User: What chemical problem does a binder face on Prp, the ribosomal processing cysteine protease from Mycoplasmatota?

Reply: It must cover a helical surface of hydrophobic side chains while accommodating the polar and charged groups among them. Every structure and binding outcome here is computed, not measured.

User: The target sequence is MIKYHVRKDQAITEVKVSGHANYAKHGEDIVCAAVSTATILTYNALERMGFKDNLNVSVSDGFFHLEVLKPNEFLGYLLDNLEDTLHQLELQYPKYIKYQKEG
The starting minibinder is PSEDEVFRLRKAPMKRLIRALFKMVRPLRKDNGDDDDDELFEEFFEFIKELFGDEGVDDEEVEEMVEDVLEEEGMD

This is the structural model for those sequences.
């Protein structure tokens, strides 16, 4: 199961996504692919827009962690979109991706 | 496990990002209203192609997704 968490202080300050969906047959998990696409492309877009230094990002197999060091309106808009994208995937695949409350 | 199914499922997050970027950029070019739309679309297409090309998405697929998003946003 993929778990995701979003922390906010008026705007998103942290996005954390971890785990594996185990949706498709072994080795070809399309839910994992969709989540990885959403997270990586959002970060790449933010980097191309010049926000690399506004963020602290860690990516590894089954793990995406993004922290906001310096907030910005456009950066916040794209992170809101990332949150909404993850939520839509959760609605479509509720057994494979789920919002995790911290604690 | 069809590669086609994998690509389709990845396509939804891609289109959502394209839509978000378009909505963010569109108001920035609103002050003229007419002939500048072609230049906005060209700049937007180039940005998306470069962004998605880094992830190995071919330009034709990117163009289809962008056109889909623009049609959806301009259907009114």
């Amino acid at each position: 199961m993929i778990k995701y968490h979003v922390r906010k202080d008026q705007a998103i300050t942290e996005v954390k996504v971890s785990g594996h969906a185990n949706y498709a047959k072994h080795g070809e998990d399309i839910v994992c692919a969709a989540v990885s696409t959403a997270t990586i492309l959002t970060y790449n877009a933010l980097e191309r827009m010049g926000f690399k230094d506004n963020l602290n990002v860690s990516v590894s197999d089954g793990f995406f962690h993004l922290e906001v060091l310096k907030p910005n309106e456009f950066l916040g808009y794209l992170l809101d979109n990332l949150e909404d994208t993850l939520h839509q995937l959760e609605l479509q695949y509720p057994k494979y991706i789920k919002y995790q409350k911290e604690g | 496990p069809s590669e086609d199914e994998v690509f389709r499922l990845r396509k939804a997050p891609m289109k959502r990002l394209i839509r978000a970027l378009f909505k963010m950029v569109r108001p920035l070019r609103k002050d003229n209203g007419d002939d500048d739309d072609d230049e906005l679309f060209e700049e937007f297409f180039e940005f998306i192609k470069e962004l998605f090309g880094d992830e190995g998405v071919d330009d034709e697929e990117v163009e289809e997704m962008v056109e889909d998003v623009l049609e959806e946003e301009g259907m009114d």

Each round modifies the incumbent, the best design so far. How is binding affected by E5M/E55M?

Reply: Very negatively, in the prediction. Binder E5, in helix 1, has no steady contact, while E55, in helix 2, touches target L41 and hydrogen-bonds to N44. Methionine cannot replace that bond, a possible reason the variant has no reliable placement.

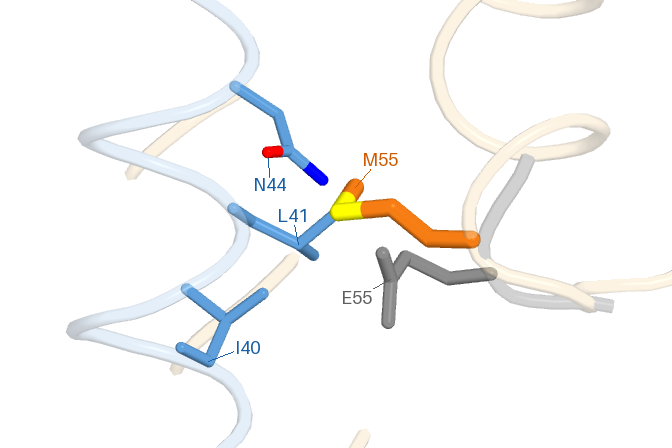
E55M overlaid on the incumbent's pose near target I40, L41 and N44, with the old side chain gray, the new orange and the target blue. In every panel, a dashed line is a polar contact in that particular model; the text follows the consensus of the predictions, so the two can differ.

User: Any binding benefit from V6W/L9K/L17Y?

Reply: None; it is a large predicted liability. These helix 1 residues meet target I30 (V6), I30, A34 and Y93 (L9), and L41 (L17). Bulk and charge may disrupt this hydrophobic face, and no convincing complex emerges.

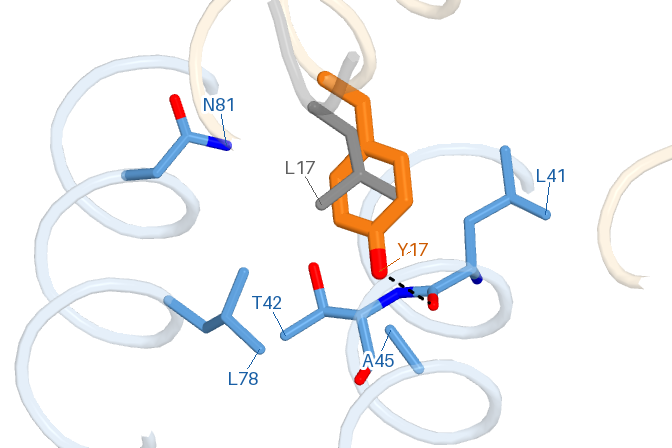
L17Y near target L41, T42, A45, L78 and N81.

User: Does F47W/E50Y/E55M impair binding?

Reply: Yes, predicted binding is badly impaired. In helix 2, F47 lies against target R48 and E50 forms a salt bridge with it. Removing the acids at 50 and 55 may help explain the uncertain docking.

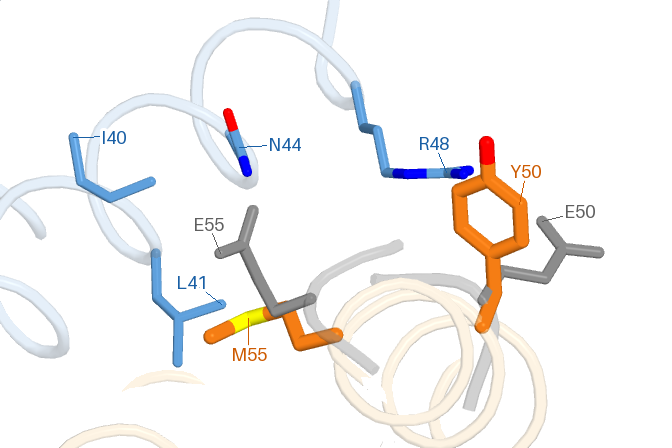
E50Y/E55M overlaid on the incumbent's pose near target L41, N44 and R48.

User: What happens when the binder carries E5R/A20E/E55P?

Reply: Binding probably deteriorates sharply. Little A20, in helix 1, sits against target N81, where glutamate may not fit, and proline could distort helix 2 while removing the bond to N44. The binding mode is unresolved.

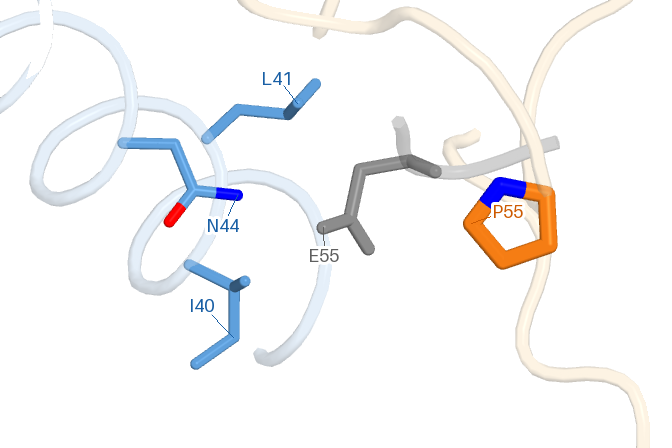
E55P overlaid on the incumbent's pose near target I40, L41 and N44.

User: Where does M14A/F47Y/F52Y land relative to the incumbent?

Reply: Far below it, as modelled, without a dependable pose. M14, in helix 1, touches target T37, and F52, in helix 2, touches L41. Alanine shortens the reach, and the tyrosines may bury unpartnered hydroxyls.

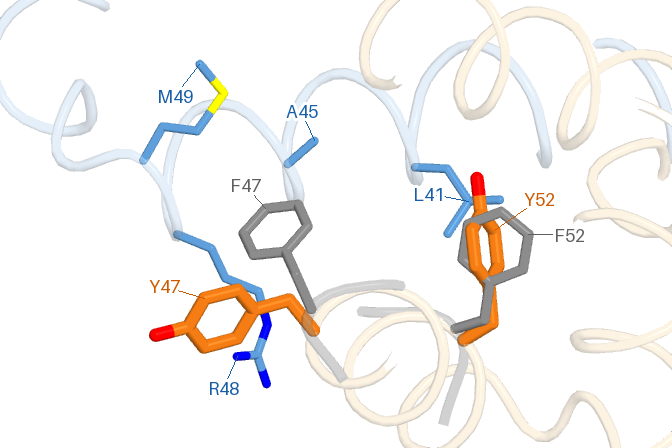
F47Y/F52Y overlaid on the incumbent's pose near target L41, A45, R48 and M49.

User: Does P1I/F52R give better affinity?

Reply: No, much poorer predicted affinity and no trustworthy placement. P1, at the binder's flexible tip, has no steady contact, so suspicion falls on putting a charge where F52 meets hydrophobic target L41.

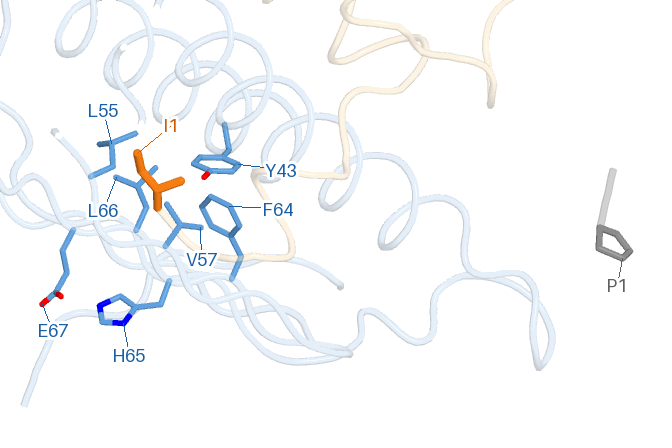
P1I overlaid on the incumbent's pose, with target Y43, L55, V57 and F64.

User: How is binding affected by L51H/E55R?

Reply: Very negatively, by computation. L51, in helix 2, nestles against target N44, A45 and R48. Histidine is more polar, and arginine at 55 reverses a charge near R48; either could underlie the uncertain docking.

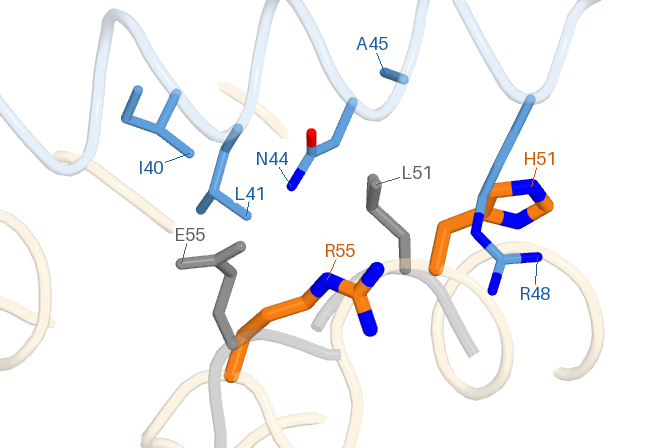
L51H/E55R overlaid on the incumbent's pose near target L41, N44, A45 and R48.

User: Any benefit from L51I/D54N/E55L?

Reply: None; predicted binding falls steeply, with no clear pose. D54, in helix 2, pairs with target R48. Asparagine lacks its charge, leucine cannot hydrogen-bond to N44, and isoleucine reshapes position 51, so the causes are entangled.

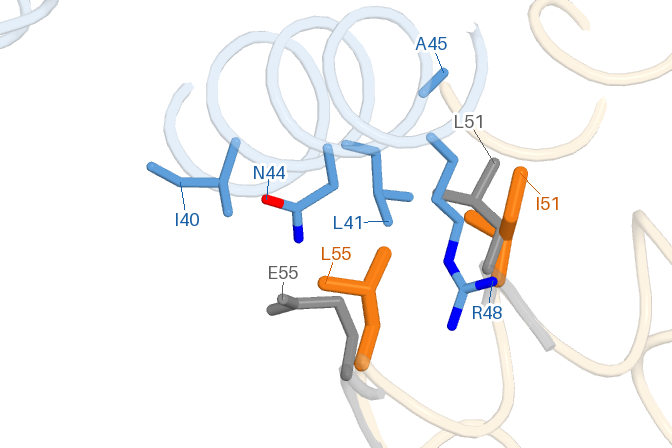
L51I/E55L overlaid on the incumbent's pose near target L41, N44, A45 and R48.

User: Does F47Y/E50K impair binding?

Reply: Yes, severely in the model, which cannot settle on a complex. Both original residues contact target R48, and lysine plausibly turns E50's attraction into repulsion.

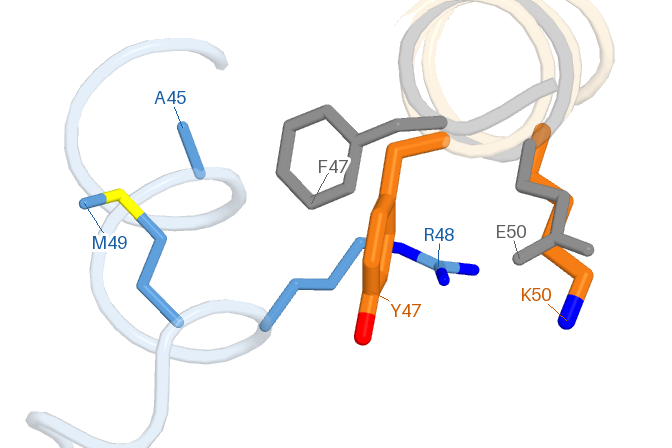
F47Y/E50K overlaid on the incumbent's pose near target A45, R48 and M49.

User: What happens with P1R/M24R/L51P?

Reply: Binding probably deteriorates greatly. M24, in helix 1, occupies a hydrophobic patch of target M49, F74, Y77 and L78. Arginine would bury charge there, and proline could kink helix 2. No credible arrangement emerges.

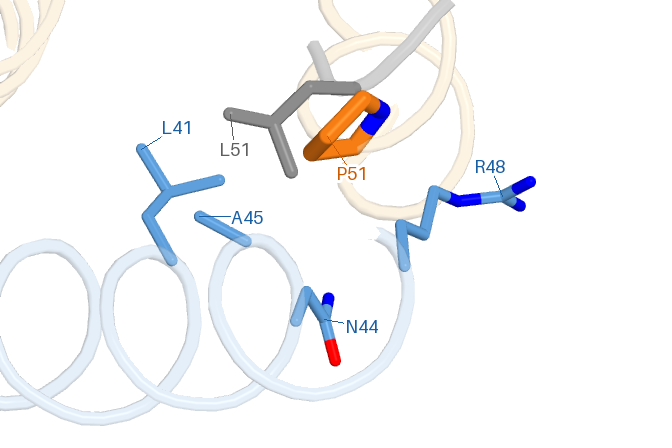
L51P near target L41, N44, A45 and R48.

User: Where does P1Y/E55M land?

Reply: Far below the incumbent in predicted binding, its position undetermined. Since P1 has no steady contact, losing E55's bond to target N44 is the likelier cause, though E55M never appears alone.

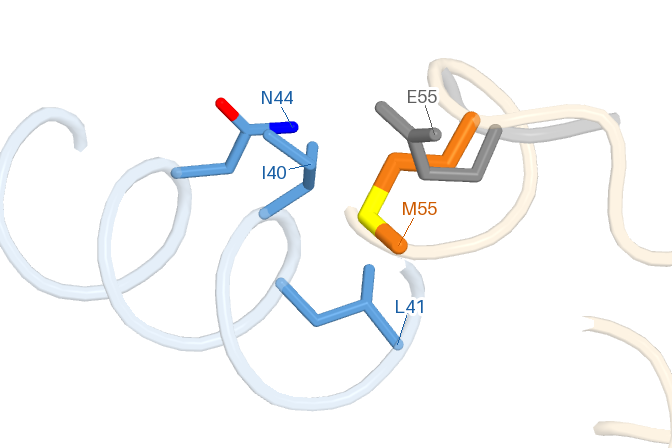
E55M overlaid on the incumbent's pose near target I40, L41 and N44.

User: Does S2L/P13V/D54E give better affinity?

Reply: Yes, better predicted affinity, and all three substitutions enter the incumbent. In helix 1, position 2 goes from no steady contact to touching target H26 and I30. V13 keeps proline's contacts with target A38 and T85, trades A34 for T37, and may steady the helix by restoring a backbone NH. E54 retains the R48 salt bridge. Binder E5 also reaches target I30, L9 gains L89, and M14 shifts from T37 to L41. No single substitution can take the credit.

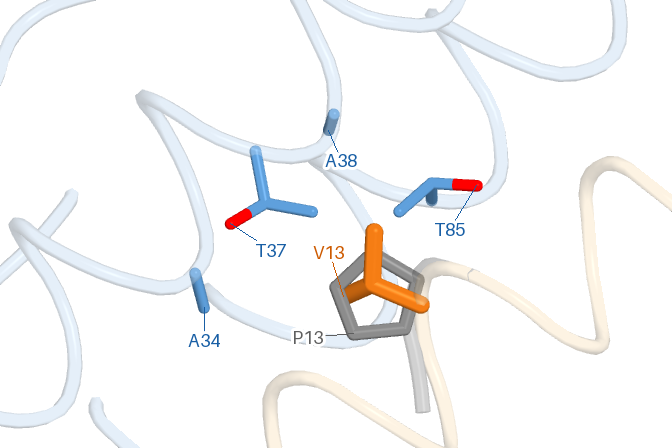
P13V near target A34, T37, A38 and T85.

User: How is binding affected by L9W/F47W?

Reply: Negatively, in the prediction. W9 keeps target L89 and Y93, adding Q92 and a hydrogen bond to Y93, but leaves I30 and A34. W47 keeps target M49 but loses R48, and binder R10 loses its hydrogen bond to T37. The larger rings may unseat the helices.

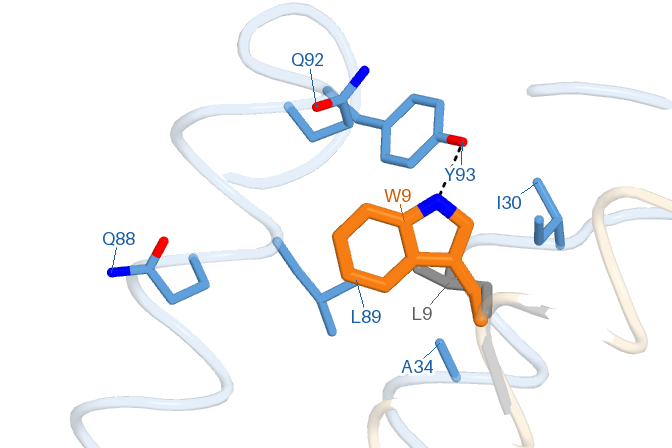
L9W near target I30, A34, L89, Q92 and Y93.

User: Any benefit from L9A/M24I/E54D?

Reply: No predicted benefit or harm, so the incumbent stays. A9 only grazes target I30, A34 and Y93, while binder V13 picks up L89. I24 holds target F74, Y77 and L78 but loses M49, and D54 still pairs with R48. The contacts don't fully explain this tolerance.

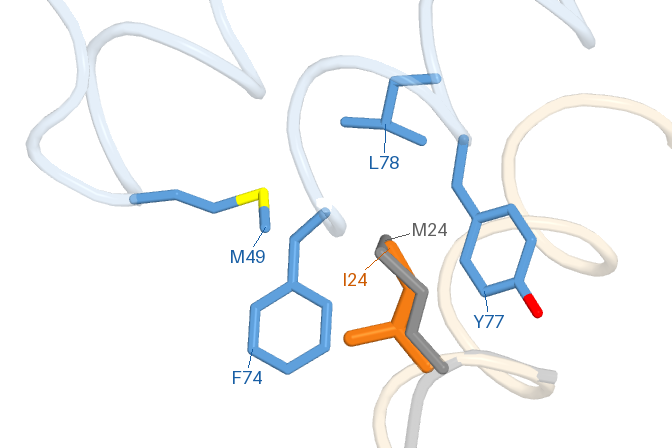
M24I near target M49, F74, Y77 and L78.

User: Does L2I/E50D impair binding?

Reply: No; predicted binding is left intact, and the incumbent stands. I2 keeps target I30 but loses H26, and the shorter D50 scarcely reaches R48. That salt bridge seems dispensable here, perhaps because E54 supplies another.

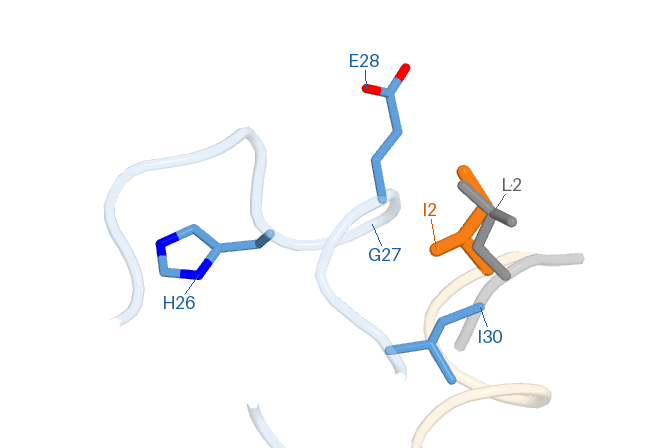
L2I near target H26 and I30.

User: What happens with M24I/P27R?

Reply: Binding probably improves, and both are carried forward. I24 retains methionine's contacts with target M49, F74, Y77 and L78. Position 27, in helix 1, previously without steady contact, now forms a salt bridge with target E73. Binder A20 and K23 gain target Y77, and L21 gains A45. The new charge pair and the removal of a helical proline are plausible causes, though P27R is not isolated.

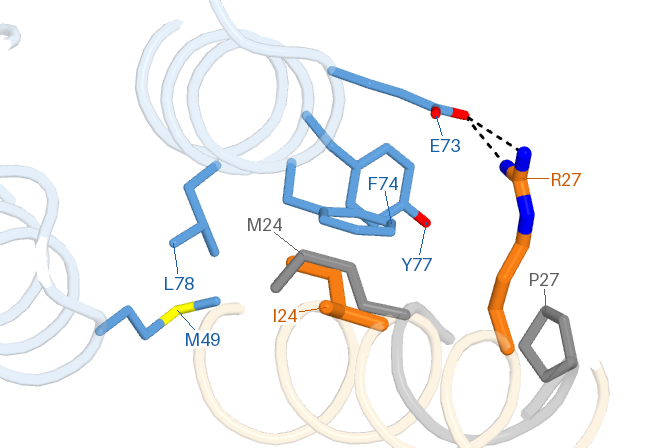
M24I/P27R near target M49, E73, F74, Y77 and L78.

User: Where does R10K/R16N/V62S land?

Reply: On par in the prediction, so it is not adopted. In helix 1, R10 touches target A33 and hydrogen-bonds to T37, whereas K10 only brushes them. N16 exchanges arginine's salt bridge with target D84 for hydrogen bonds to T85 and Q88. Position 62, in helix 3, has no steady contact either way. The bond to target N44 passes from binder E55 to E54, so new polar contacts may offset the losses.

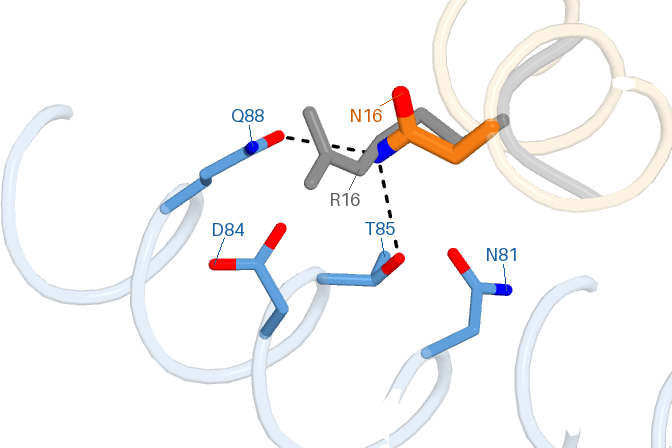
R16N near target N81, D84, T85 and Q88.

User: Which design is best overall?

Reply: The one carrying S2L/P13V/M24I/P27R/D54E, with a confidently modelled interface and far better predicted binding than the start.

Its sequence is PLEDEVFRLRKAVMKRLIRALFKIVRRLRKDNGDDDDDELFEEFFEFIKELFGEEGVDDEEVEEMVEDVLEEEGMD

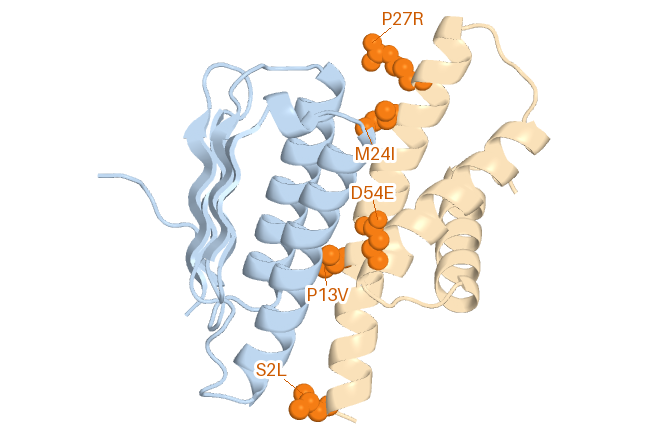
The final complex, target pale blue and binder pale orange, with side chains changed from the start as orange spheres.

User: What does this target want from a binder?

Reply: The predictions favor a hydrophobic stripe along binder helix 1: aliphatic residues at 2, 6 and 9 around target I30, valine at 13 against A38 and T85, leucines at 17 and 21 against L41 and L78, and isoleucine or methionine at 24 by F74 and Y77. Helix 2 adds F47, L51 and F52 along the target's L41 to R48 stretch.

At the edges, they favor arginine at binder position 27 for target E73, an acid at 54 for R48, and glutamate at 55 near N44. Positions 10 and 16 appear to accept other polar residues, and 50 a shorter acid.

They disfavor charges in the hydrophobic contacts, tryptophans at 9 and 47 together, and prolines or lost acids in helix 2. These warnings come from combined substitutions, so each individual culprit remains an inference.